Nanobody design against a DUF4158 domain-containing protein

The target is a DUF4158 domain-containing protein from Pseudomonadaceae.

Target sequence: MASLERTAYPTLSKTYSKAELQRDFSFSDDEIKWVRSKSKAPFHLNLAVLLKTFQVLRYFPDITDVPDQLVAFIRGELGQRSKVKFAEYKWFQQYRHMNAIRARLGVTAFYGSDAIEVAERHAKEMSFVLDQRADIINSVIEELICQDYELPAYSTLNDLAERIHTESQEAIFNLVVTRTSIEVIHKLRM

Starting nanobody, numbered sequentially along the chain: EVQLVESGGGLVQPGGSLRLSCAASGRTSYIVGMAWFRQAPGQEREFVAGILFANGSPLYADSVRGRFTNSRDNSKNTLYLQMNSLRAEDTAVYYCAALTKYRALEDPDPSNIDYWGQGTLVTVSS

In silico complex, binder last:
Amino acid sequence: MASLERTAYPTLSKTYSKAELQRDFSFSDDEIKWVRSKSKAPFHLNLAVLLKTFQVLRYFPDITDVPDQLVAFIRGELGQRSKVKFAEYKWFQQYRHMNAIRARLGVTAFYGSDAIEVAERHAKEMSFVLDQRADIINSVIEELICQDYELPAYSTLNDLAERIHTESQEAIFNLVVTRTSIEVIHKLRM
Amino acid sequence: EVQLVESGGGLVQPGGSLRLSCAASGRTSYIVGMAWFRQAPGQEREFVAGILFANGSPLYADSVRGRFTNSRDNSKNTLYLQMNSLRAEDTAVYYCAALTKYRALEDPDPSNIDYWGQGTLVTVSS
């Protein structure tokens, strides 16, 4: 299994400097207005955290795994009091908010779309020119982002890359065997 | 299509623990979430816990929150339900469900679920 740390797969830091928080997680007036228009008041923090983390990660984290420092910064950006906590999502509320963010950013969901076929096709093409699984994964990440897709979980990318690598090695082997057989036949006819 | 195979059911005393597993196979690329439902005799199937594949966060029915933990093995498309502090009212057949439709994600009612496992019986009895 290729190590996550050897790939370009985006992750959240455990801590952030003030400069990093301002650079990567500050809100524009338009973003604040959008959060308020697309969510009921108890869910403003939920939607805001999903929005800002998705902008950096290109996938949705479990909001309970987002570092407290980052949640506190976003809470402050919304003008909320320090005691405001995440509201409990029901199934449909979380999905609806994910879709609102995807629509705002022009991103197509990975799961339940053709994204897996796009990723598979690209990984196969790259498996003939890249020999390391991490490089194949990085190329797939870049292609998905470039084509405006959400990224899947890292394990999904790793499993896909492993399977495609194996299939491509088998295809290369079979092609070599077939060509060798054809060359022997041609020599015997000469 | 999608096949779901549950395991891990059994008899356990009140206060005990049990871990359910559900392995998904077949055309799994279109699964957008997985969930556990349960059905006690004479009752309708009710939602217990779910996980959205997009972010892996679990969702719990109020009756099981704090006692049950939902998790997923991303590499095997396997959903787990760790059940702790079990009570007699948790006695039911537990069903795994695969969510492949937008409507099922909006409303995980049994009528919106196309793919079910066979069920595994959990009995909590002294």

All structures and outcomes here are computed predictions of the binding interface, not measurements.

Round 1 applies S29->M/N55->H to the starting design, which serves as the reference. S29 in CDR1 grazes target G112 and I116. N55 in CDR2 lies against target F60, P61 and M98, and hydrogen-bonds to target Q94 and the backbone of target P61 and D62. This variant is predicted to bind much worse, with no reliable placement on the target. A histidine ring may not fit the bonding network around the compact amide, although the two edits cannot be separated.

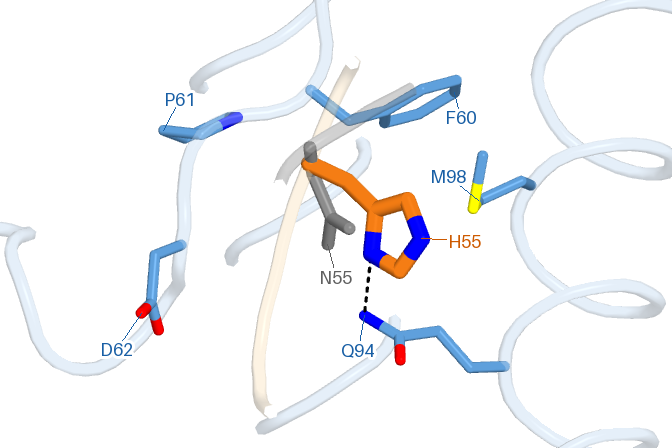
N55->H near target F60, P61, D62, Q94 and M98, with the old side chain gray, the new one orange and target residues blue. Here and below, any dashes link polar atoms that lie close in one sampled model; the discussion ignores those that don't recur across predictions.

Round 2 makes Y102->T/P108->F in CDR3, where Y102 rests on target Y95 and P108 on target W91. As a result, predicted affinity is lost. The binding mode is uncertain, so there are no new contacts to explain the loss.

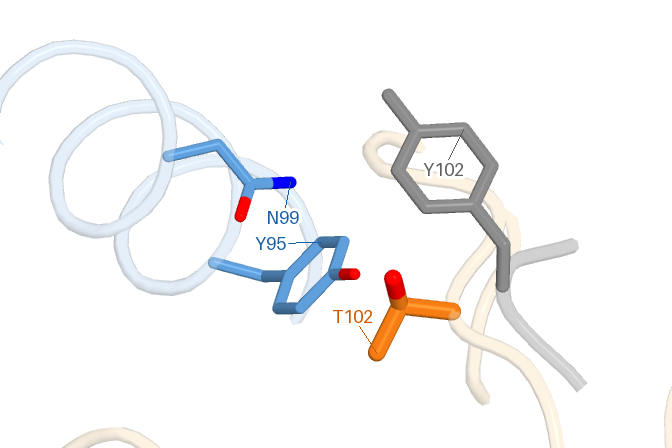
Y102->T overlaid on the reference pose, with target Y95 and N99.

Round 3 tries N55->Y/P58->R in CDR2, replacing the hydrogen-bonding asparagine and a proline with no consistent target contact. The pair is expected to weaken binding greatly, and the model finds no convincing complex. Tyrosine, like histidine, may be too bulky at 55, and removing the proline could also loosen the loop.

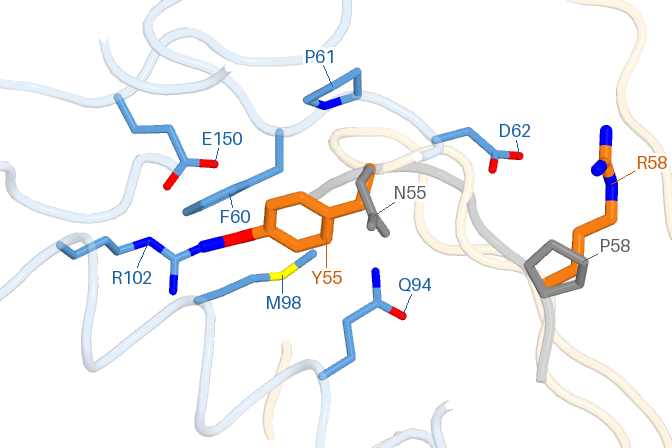
N55->Y/P58->R with target F60, P61, D62, Q94, M98, R102 and E150.

Round 4 combines G56->K/A104->G. G56 in CDR2 just brushes target D62, and A104 in CDR3 just brushes target W91. Set against the reference, the variant's predicted binding is far inferior, and its position is unresolved. Lysine near an aspartate looks attractive, but glycine may allow a turn that holds neighbouring N55 in place.

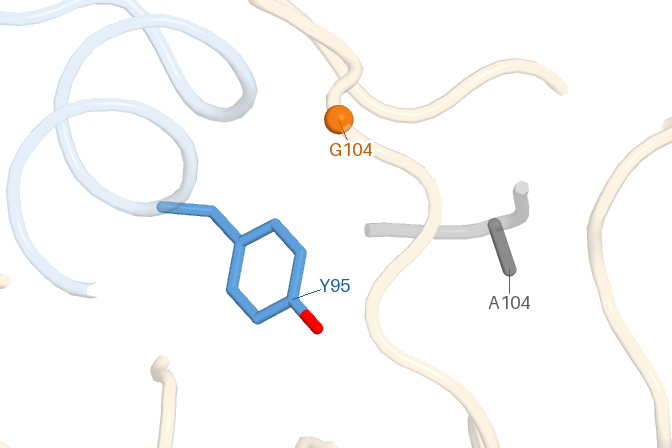
A104->G superimposed on the reference pose, with target Y95.

Round 5 uses G56->K/Y102->F, again replacing the glycine near target D62 and removing the hydroxyl from the ring on target Y95. The modelled interface is much worse, with no dependable pose. Since phenylalanine keeps the ring, suspicion falls on the lysine shared with round 4.

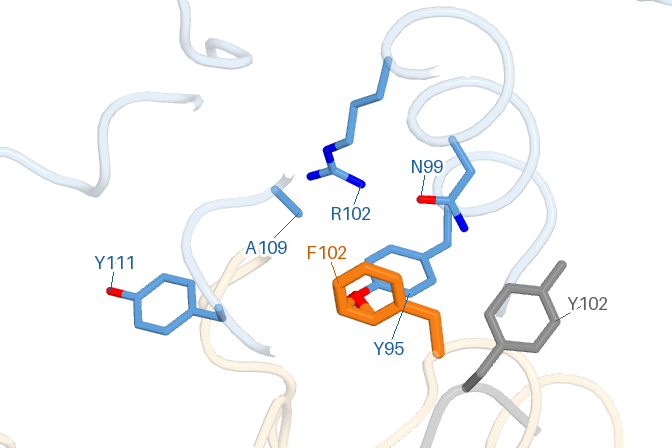
Y102->F with target Y95, N99, R102, A109 and Y111.

Round 6 makes L52->V/L59->E in CDR2. Both leucines touch target W91, and L52 also reaches target Q94 and M98. Much of the predicted affinity is lost, and no clear binding mode remains. Valine shortens one hydrophobic contact while glutamate puts charge at another, and either could disrupt packing around the tryptophan.

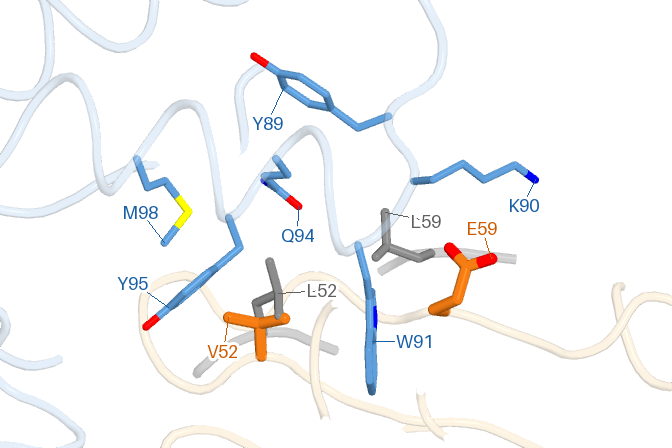
L52->V/L59->E with target Y89, K90, W91, Q94, Y95 and M98.

Round 7 introduces S57->Y/A104->T. S57 in CDR2 hydrogen-bonds to target Q94, while A104 sits at the edge of target W91. These edits are expected to weaken binding sharply. The complex is not reliably modelled, but both side chains grow, so crowding is plausible.

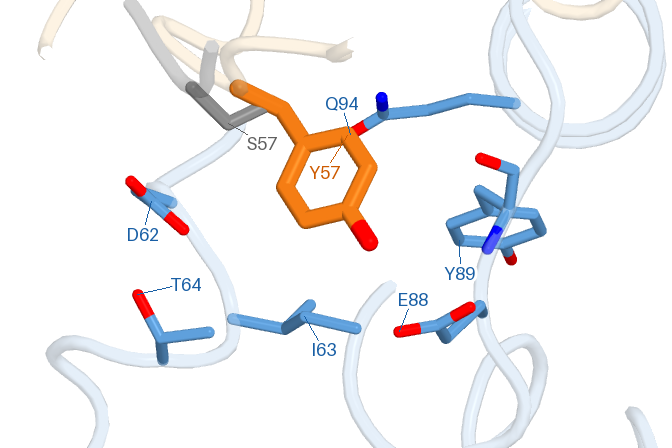
S57->Y placed on the reference pose, with target D62, I63, T64, E88, Y89 and Q94.

Round 8 tests S57->T/P108->L, changing the serine bonded to target Q94 and the proline against target W91. Predicted binding is far inferior to the reference, without a settled pose. Threonine keeps a hydroxyl and leucine stays hydrophobic, so shape may matter here, but the contacts do not identify a cause.

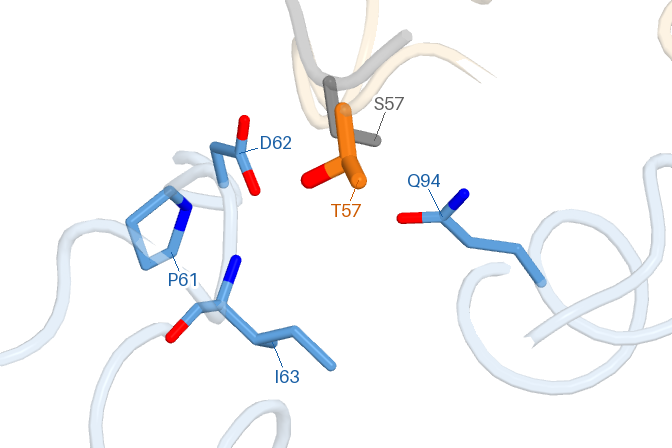
S57->T overlaid on the reference pose, with target P61, D62, I63 and Q94.

Round 9 pairs Y30->F/G56->R. Y30 in CDR1 lies on target G112, and G56 is beside target D62. The variant is predicted to bind much worse and cannot be placed with certainty. Arginine at 56 may disturb the turn as lysine would, though the missing tyrosine hydroxyl could contribute.

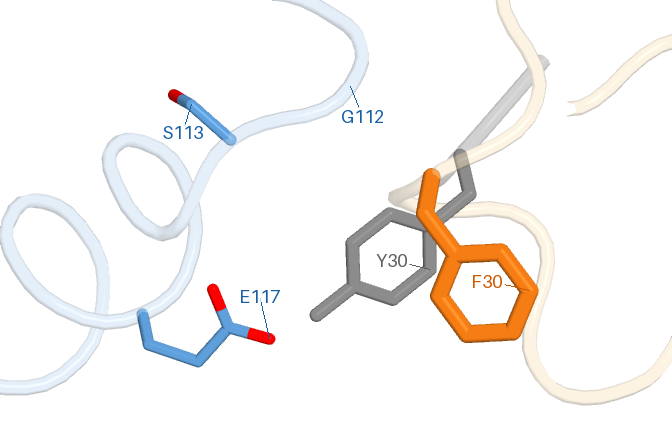
Y30->F with target G112, S113 and E117.

Round 10 returns to the CDR2 leucines on target W91 with L52->S/L59->I. Predicted affinity drops steeply, and the binding mode is again undefined. Position 59 stays hydrophobic this time, so the common thread with round 6 is a shorter residue at 52, which may no longer reach target Q94 and M98.

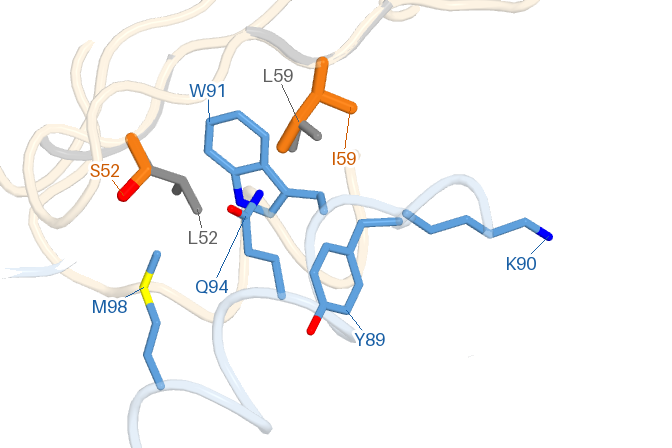
L52->S/L59->I superimposed on the reference pose, with target Y89, K90, W91, Q94 and M98.

Round 11 makes G56->N/Y102->V, at the glycine near target D62 and the tyrosine on target Y95. The pair is expected to weaken binding greatly and yields no trustworthy pose. Neutral asparagine fares like the charged replacements at 56, suggesting a need for glycine itself, although each comes with a second edit.

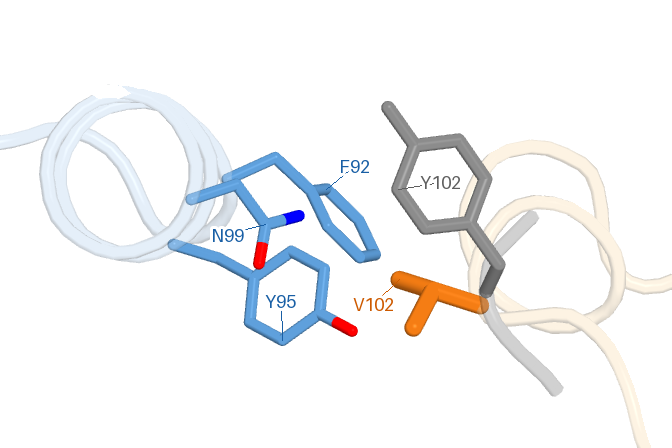
Y102->V with target F92, Y95 and N99.

Round 12 tries S29->L/Y102->N. S29 only skims target G112 and I116, while Y102 leans on target Y95. Compared with the reference, predicted binding is far superior, and both edits are carried forward in the new reference. L29 packs against target I116 and E117 and forms a backbone hydrogen bond with target G112. N102 has no stable contact, but binder V32 and A104 now meet target Y95, and the backbone of binder L105 bonds to target R96. Binder S57 loses its bond to target Q94, and L105 stops packing on target W91.

Leucine probably gives CDR1 a hydrophobic anchor, while asparagine may let CDR3 resettle. Neither edit is isolated, and size alone is no explanation, since methionine at 29 and threonine or valine at 102 appear in weaker pairs.

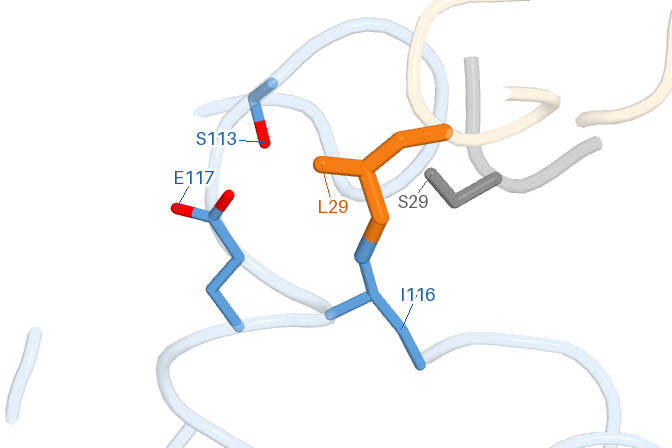
S29->L with target S113, I116 and E117.

Round 13 applies Y30->R/I51->A to this reference. Y30 rests on target G112, and I51 in CDR2 has only marginal contact with target W91. The modelled interface is much worse, with no credible pose. CDR1 may need tyrosine at 30, or trimming I51 may undermine the nanobody's own packing beneath CDR2.

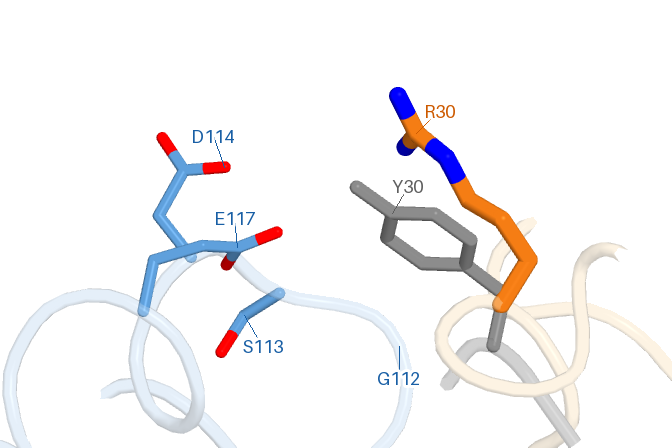
Y30->R with target G112, S113, D114 and E117.

Round 14 makes G33->I/F53->S. G33 in CDR1 hardly reaches target W91, and F53 in CDR2 lies against target Y111. Predicted affinity is gained, and this variant becomes the reference. I33 packs against target F92 and Y95, S53 still touches target Y111, and the pose shifts. Binder R27 gains a salt bridge to target E117, L29 reaches target T156, and the backbone bond to target G112 passes from L29 to Y30. Binder Y30 no longer packs on that glycine, and L52 leaves target W91. Isoleucine plausibly fills space beside the aromatic rings while the smaller serine permits the shift, so the credit stays with the pair.

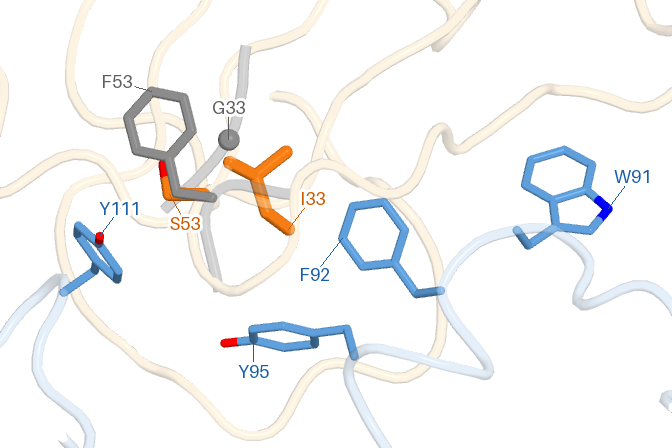
G33->I/F53->S with target W91, F92, Y95 and Y111.

Round 15 tests L59->W/P108->F. In the reference, both residues touch target F92, and P108 also touches target W91. The pair is expected to leave binding about as is, and the reference stays. W59 spreads over target K90, W91 and F92, F108 touches only target F92, and binder L99 gains contact with target Y95. However, framework F47 loses target W91 and F92, and the binder's R27 salt bridge disappears. The larger rings seem to trade old contacts for new ones.

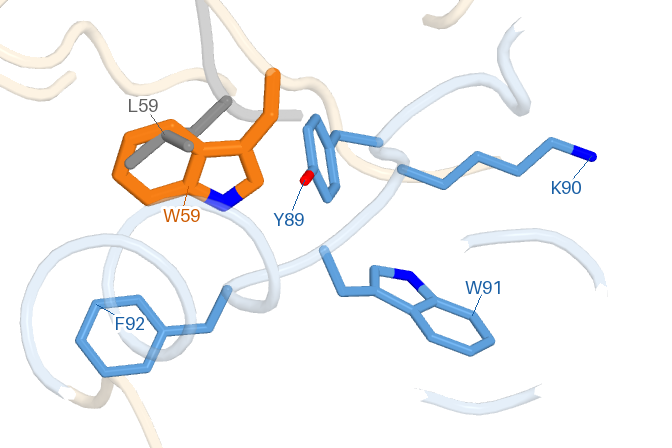
L59->W with target Y89, K90, W91 and F92.

The best design overall comes from round 14 and carries S29->L/G33->I/F53->S/Y102->N. It has a confidently modelled interface and is predicted to bind far better than the start.

Final sequence: EVQLVESGGGLVQPGGSLRLSCAASGRTLYIVIMAWFRQAPGQEREFVAGILSANGSPLYADSVRGRFTNSRDNSKNTLYLQMNSLRAEDTAVYYCAALTKNRALEDPDPSNIDYWGQGTLVTVSS

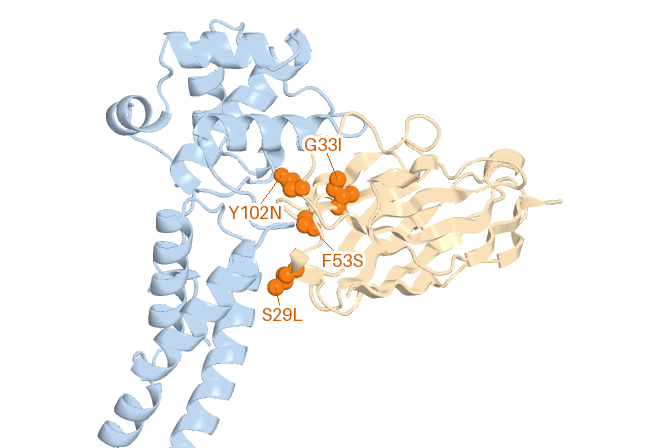
The whole final complex, with the target pale blue, the binder pale orange and side chains that differ from the start as orange spheres.

The predictions favor hydrophobic cover for target W91, F92 and Y95, shared among binder V32, I33, F47, L52, L59, L105 and P108. In CDR1 they favor leucine at 29 against target I116 and T156, with Y30 and R27 engaging target E117. In CDR2 they favor N55 bonding to target P61 and Q94, glycine at 56 and serine at 57, while serine suffices at 53 alongside I33. In the final model, the small polar N102 of the binder hydrogen-bonds to target Y95 and N99, and binder R65 and E106 form salt bridges with target E88 and R96, respectively.

The predictions disfavor rings at binder position 55, shorter residues at 52, charge at 59 and replacements of Y30, G56 or S57, and show no net benefit from aromatic bulk at 59 and 108. Because every round changes two residues, these preferences are inferences from pairs of edits.